# Shaping a minibinder for nitrogen regulation protein NR(I)

A loop proline marks this site on nitrogen regulation protein NR(I) from Alcaligenaceae, near a helix bearing leucines and acidic side chains. The binder has 65 residues and meets the site with two helices. Every structure and effect described here is a prediction, with no binding measurements behind it.

Target sequence: MTKILIVDDEPLIAELLQDRLEAEGFEVVTQHNGLDALQTMLTLRPDLVISDLMMPSMGGVPMLTAMQENAYLADTPVILMSGRPEDDVPQDCRNYKAFLRKPMKLDDVVETVQRVTAGG

Starting binder: PNGAEKRRLRAEIKSLKATLVRLMNQLVDELENPTEGSDERIAELERQIEEVTDEIHRARRRLAQ

Backbone model:
Amino acid sequence: MTKILIVDDEPLIAELLQDRLEAEGFEVVTQHNGLDALQTMLTLRPDLVISDLMMPSMGGVPMLTAMQENAYLADTPVILMSGRPEDDVPQDCRNYKAFLRKPMKLDDVVETVQRVTAGG
Amino acid sequence: PNGAEKRRLRAEIKSLKATLVRLMNQLVDELENPTEGSDERIAELERQIEEVTDEIHRARRRLAQ
């Protein structure tokens, strides 16, 4: 079963995403900041991370950087979500698989997840 | 709340979440394909999203009592 970690500091958004992805047969865990997410990644070993870009404490960019520094996490695919344009992501931090601009339809998230995880 | 009331509250929350998803989809459509009157429809959708979100929170507080 494909395991997905959702990282979003908005609990209702994370919940809606979780409900929708679980309905598609994915195993889903949620965290609400980058630091807790990194700790969870080491035990869960998710097949995919879906992360908000802008979060208090540790945002998506520092989280991605920390993942790259860890041999167990460096190849974990990431989908970023943001209410801000993709141009706001630093050019040297573009190693994610997809970028979704908020607000977005849950069906578009599922389609993106299926595409990213199908390659395998 | 008793068992029957908890079941009704959970059903209410499920229904409110479905409504919230529908409103979010409509908001995305307006933002991506603006037409005449979109600004007013966007403002109305944002208000409805806030109201449904508040209803979810209220129902959850009752469920937790």
């Amino acid at each position: 079963m494909t395991k997905i970690l959702i990282v979003d500091d908005e609990p209702l958004i994370a919940e809606l995403l979780q409900d929708r992805l679980e309905a598609e047969g994915f195993e889903v865990v949620t965290q609400h900041n980058g630091l807790d997410a990194l700790q969870t990644m080491l035990t869960l070993r998710p097949d995919l991370v879906i992360s908000d870009l802008m979060m208090p404490s540790m945002g998506g960019v520092p989280m991605l950087t920390a993942m790259q520094e860890n041999a167990y996490l460096a190849d974990t695919p990431v989908i970023l979500m943001s209410g801000r344009p993709e141009d706001d992501v630093p050019q040297d931090c573009r190693n994610y698989k997809a970028f979704l601009r908020k607000p977005m339809k849950l069906d578009d998230v599922v389609e993106t997840v299926q595409r990213v995880t199908a390659g395998g | 709340p008793n068992g029957a009331e908890k079941r009704r509250l959970r059903a209410e929350i499920k229904s409110l979440k479905a409504t919230l998803v529908r409103l979010m989809n409509q908001l995305v459509d307006e933002l991506e394909n603006p037409t005449e009157g979109s600004d007013e429809r966007i403002a109305e959708l944002e208000r409805q999203i806030e109201e449904v979100t508040d209803e979810i929170h209220r129902a959850r507080r009752r469920l937790a009592q």

On the binder's first helix, K17 pairs with target E15 and D19, while L20 and V21 cover target L12, L16 and L106. Binder N25, L27, V28, D29 and L31 line the target loop from P103 to K105. On the second helix, T53 and I56 meet target L12, and R60 pairs with E15. Each variant is compared with its parent, the best design so far.

1. What do N25Q and I56R do? They bring a large predicted loss. In the parent, N25 rests against target K105 and I56 against L12, but the variant cannot be placed reliably. A charged arginine may suit that leucine poorly, though N25Q could also contribute.

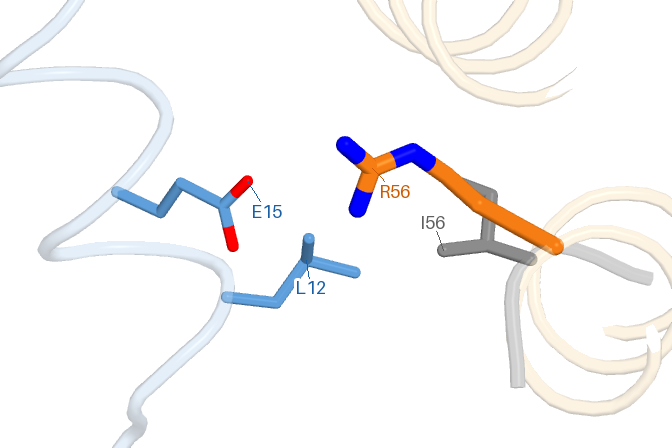
I56R overlaid on the parent's pose, with the old side chain gray, the new one orange, and target L12 and E15 blue. Only one of the repeated predictions is pictured each time, with dashes for its possible hydrogen bonds; a bond that most other predictions lack is treated as absent in the text.

2. How do V28Y and T53M fare? The pair is computed to be unfavorable. Tyrosine keeps valine's contacts with target P103, M104 and K105, methionine still meets L12, and binder M24 newly reaches target I13. These contacts do not explain the loss.

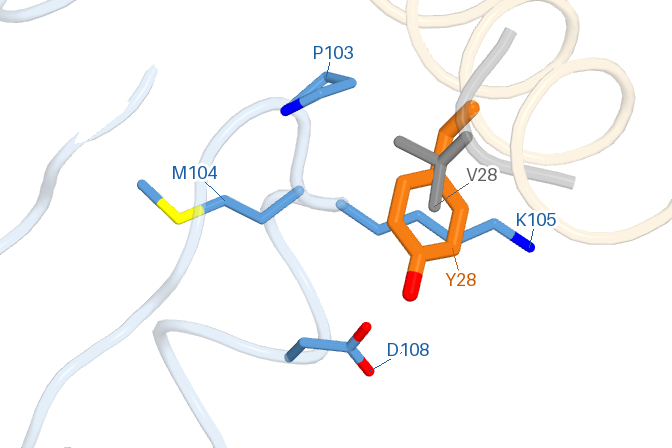
V28Y beside target P103, M104, K105 and D108.

3. What about N25D with I56V? This is a predicted gain, and the variant becomes the parent. Position 25 still lies against target K105, and position 56 against L12. Aspartate may complement the lysine's positive charge, although no salt bridge appears there, or the smaller valine may fit better.

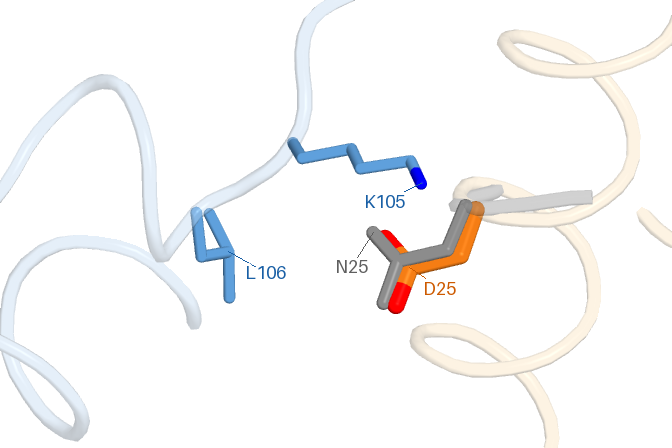
N25D with target K105 and L106.

4. What follows from V28W and R60N? A large loss is predicted, with no dependable binding arrangement. The parent's V28 nestles against the target loop, and R60 forms a salt bridge to E15. Tryptophan may crowd the loop, while asparagine may be too short to reach the glutamate.

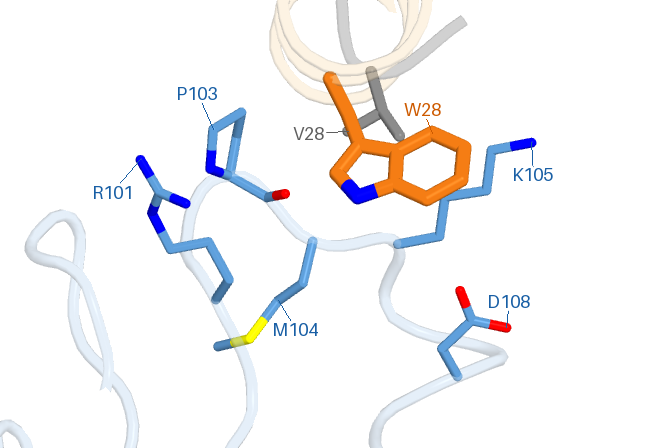
V28W among target R101, P103, M104, K105 and D108.

5. How does the binder take K17W and L27W? They are computed to be strongly unfavorable, leaving its position uncertain. L27 has no stable target contact in this parent, whereas K17 lies along target E15 and L16 and forms salt bridges to E15 and D19. Losing that charge is a plausible cause.

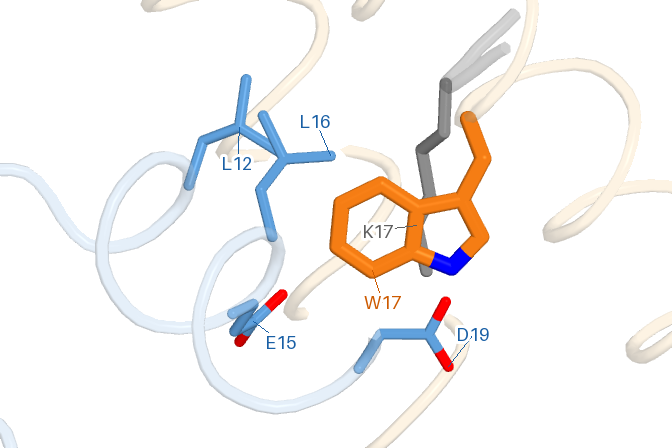
K17W near target L12, E15, L16 and D19.

6. What if the mutations are K17H and L27N instead? The predicted loss is again large, and no trustworthy complex emerges. Histidine is shorter than lysine and mostly neutral, so it probably cannot bridge target E15 and D19. Asparagine could also weaken the binder's helix.

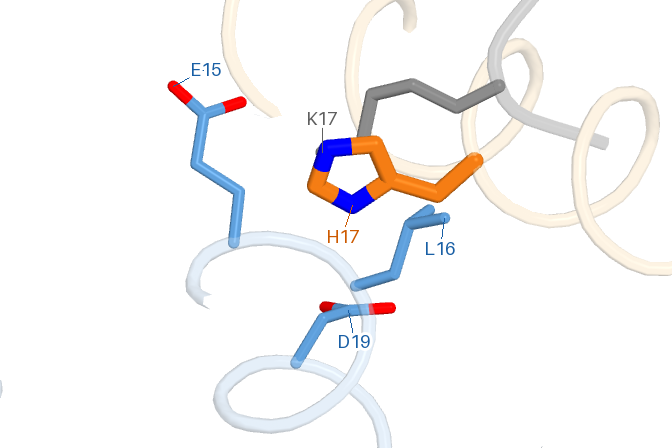
K17H with target E15, L16 and D19.

7. Where do V28E and L31I lead? They lead to a predicted loss. Position 31 still touches target P103, but glutamate at 28 keeps only P103, giving up valine's contacts with M104 and K105. A compact nonpolar side chain seems to follow this loop better.

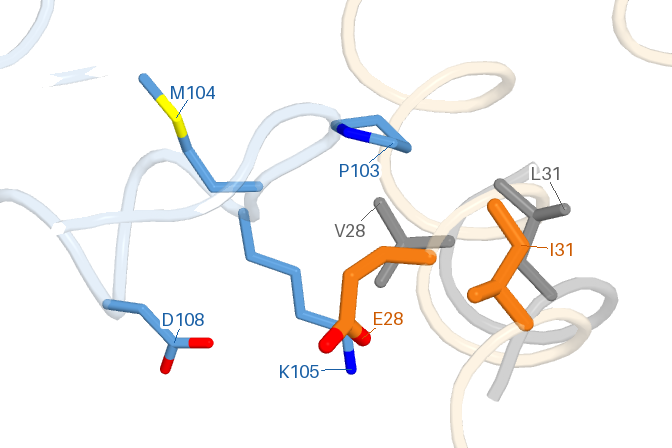
V28E and L31I beside target P103, M104, K105 and D108.

8. What happens with K17W and D25Q? The combination is computed to be highly unfavorable, and its placement is unresolved. Both mutations remove a charge that faces an opposite one: K17 meets target E15 and D19, and D25 meets K105. Either removal may matter.

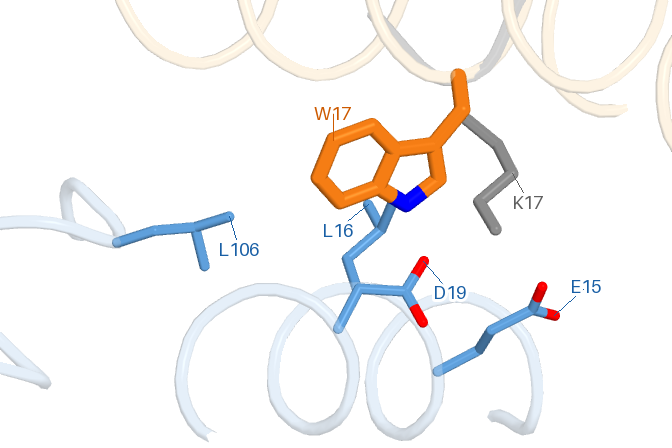
K17W superimposed on the parent's pose, near target E15, L16, D19 and L106.

9. How do D25W and L27V compare with the parent? They give a large predicted loss, without a reliable model of the complex. Since L27 makes no lasting contact here, suspicion falls on the bulky tryptophan replacing aspartate beside target K105, though valine is also a poorer helix former than leucine.

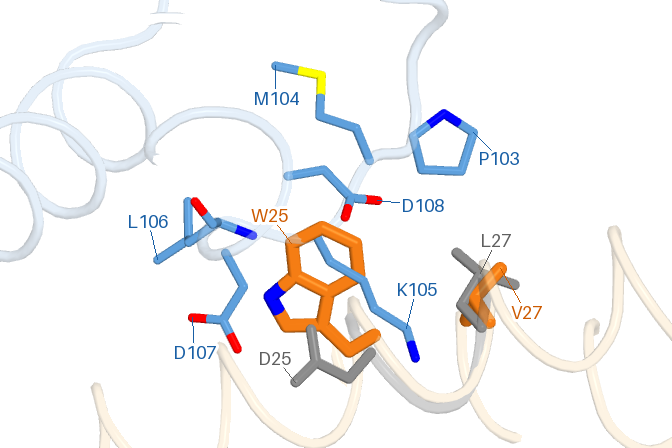
D25W and L27V overlaid on the parent's pose, alongside target P103 through D108.

10. What is the effect of V21Y with D29W? A steep loss is predicted, and the binder finds no clear position. In the parent, V21 fits against target L16 and L106, and D29 forms a salt bridge to K105. The rings may overfill the leucine patch, and tryptophan cannot supply the charge.

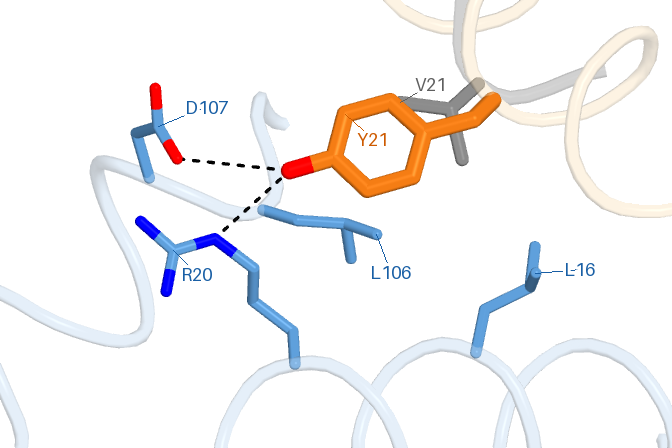
V21Y among target L16, R20, L106 and D107.

11. And K17H together with V21Y? This too is computed to be very unfavorable, with no credible docking. It removes the lysine serving target E15 and D19 and enlarges the valine facing L16 and L106. Both mutations appear in earlier losses, but never alone, so their shares are unknown.

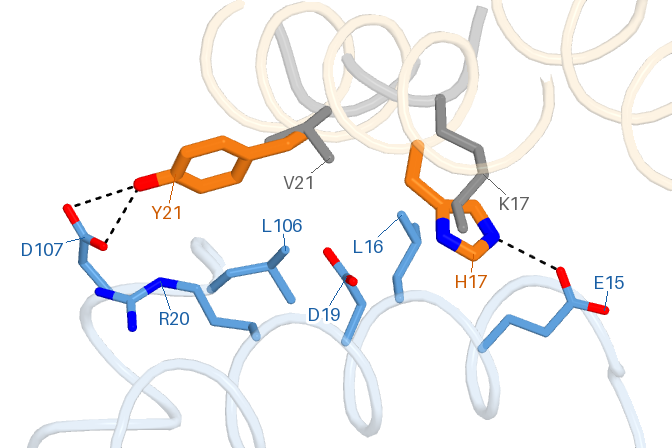
K17H and V21Y with target E15, L16, D19, R20, L106 and D107.

12. What comes of T53A and R60H? The result is a large predicted gain, and both carry forward into the new parent. Alanine only grazes target L12, where threonine rests against it, and histidine replaces arginine's salt bridge to E15 with a hydrogen bond. Shorter side chains may let the second helix settle more comfortably. In this design, binder H57 lies against L12 and L27 again meets P103.

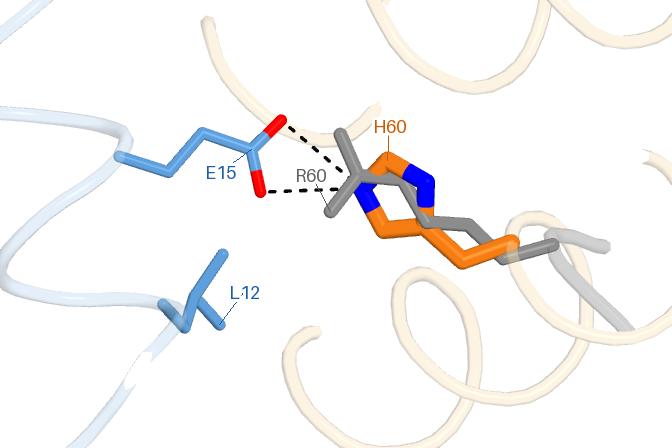
R60H beside target L12 and E15.

13. How do L27M and V56F turn out? They produce a large predicted loss. Methionine retains the contact with target P103, phenylalanine spreads from L12 to P11 and E15, and binder H57 gains a hydrogen bond to target E10. Added contacts need not mean a better fit, and these offer no clear reason for the loss.

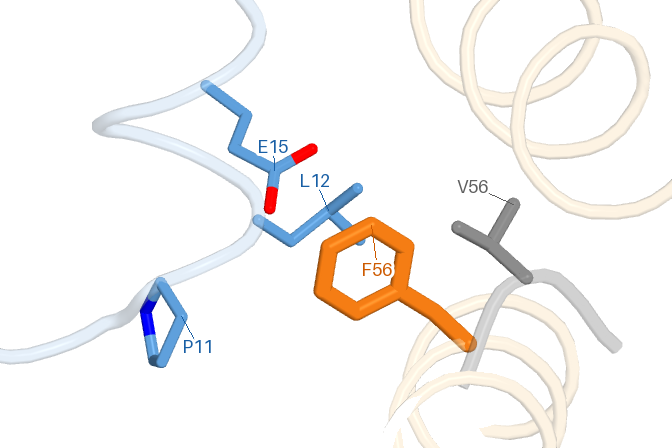
V56F near target P11, L12 and E15.

14. What about V21W and V56I? The pair is computed to be sharply unfavorable, and the complex becomes uncertain. Isoleucine at 56 already sits against target L12 in the starting design, so the likelier trouble is tryptophan crowding valine's place by L16 and L106.

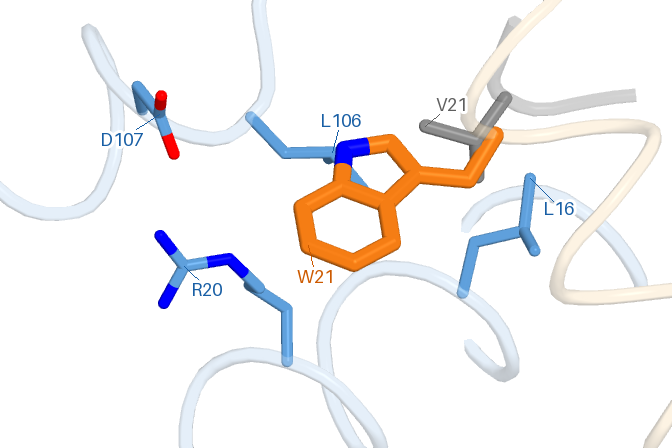
V21W with target L16, R20, L106 and D107.

15. What changes with A4M and H60R? The predicted loss is large. Position 4 has no persistent target contact in either form, while arginine restores the salt bridge to E15 in place of histidine's hydrogen bond. This suggests that fit matters more than charge at 60, although an indirect effect of A4M remains possible.

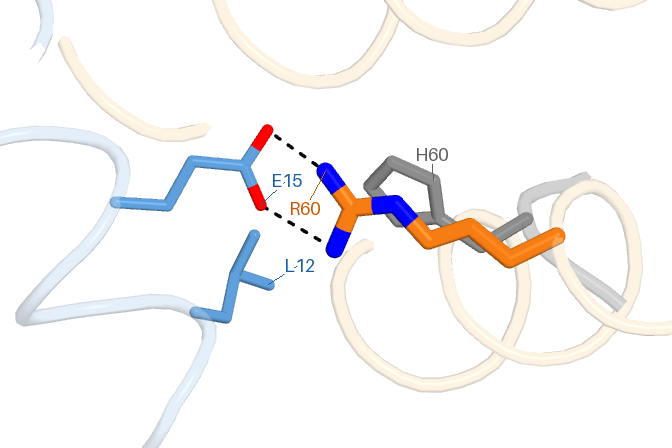
H60R next to target L12 and E15.

16. Where do K17G and A53F leave the design? They bring a heavy predicted loss. Glycine loses the salt bridges to target E15 and D19 and merely brushes L12 and L16. Phenylalanine reaches E10, L12 and I13, far beyond alanine's light touch, while binder H60 loses its hydrogen bond to E15. Lost polar contacts, a more flexible helix or crowding could each contribute.

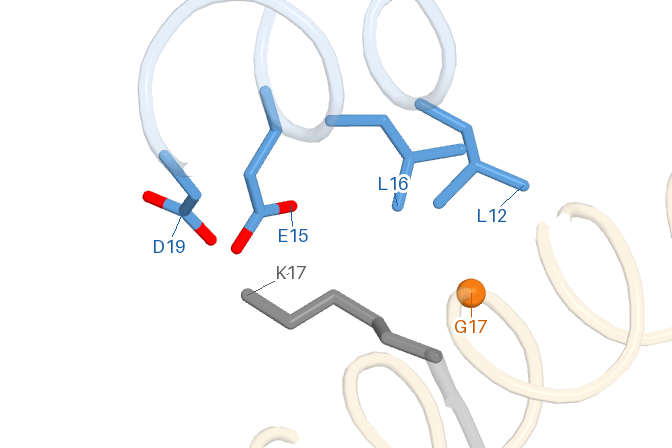
K17G among target L12, E15, L16 and D19.

17. How do K17L and L27A perform? They are computed to be strongly unfavorable. Leucine still lies along target E15 and L16 but forms no salt bridges, and alanine lets go of P103. Binder V21 also loses L16, and L31 loses P103. A new salt bridge from binder K14 to target D19 apparently cannot compensate.

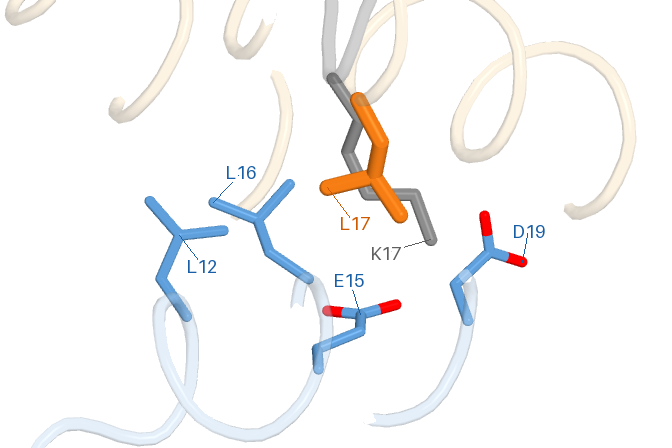
K17L beside target L12, E15, L16 and D19.

The best design is variant 12, which carries N25D, T53A, I56V and R60H. It shows a large predicted gain over the start, with a confidently modelled interface.

Final binder: PNGAEKRRLRAEIKSLKATLVRLMDQLVDELENPTEGSDERIAELERQIEEVADEVHRAHRRLAQ

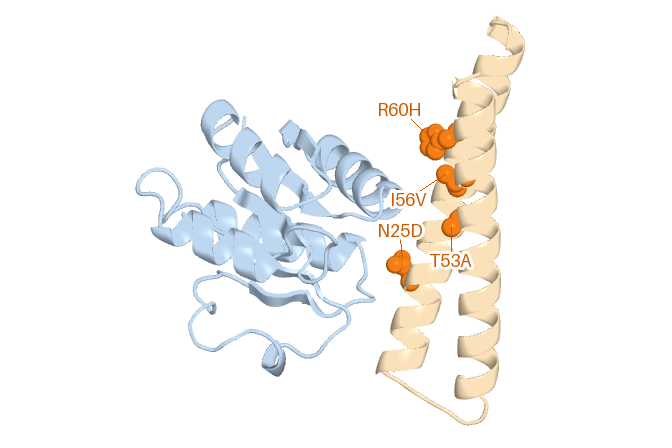
The final complex, with the target pale blue, the binder pale orange, and side chains that differ from the start as orange spheres.

The predictions favor a snug nonpolar center flanked by complementary charges. Binder L20, V21 and V56, joined by H57, cover target L12, L16 and L106, while L27, V28 and L31 gather around P103. On one flank, lysine at 17 serves target E15 and D19. On the other, aspartates at 25 and 29 face K105. Along the second helix, the preferred combination is alanine at 53, valine at 56 and a histidine at 60 that hydrogen-bonds to E15.

Because the mutations come in pairs, each single-position preference is an inference. With that caution, the predictions argue against replacing K17, removing the acids facing K105, putting glutamate at 28, returning to arginine at 60, or placing large aromatic side chains at binder positions 21, 28, 53 and 56.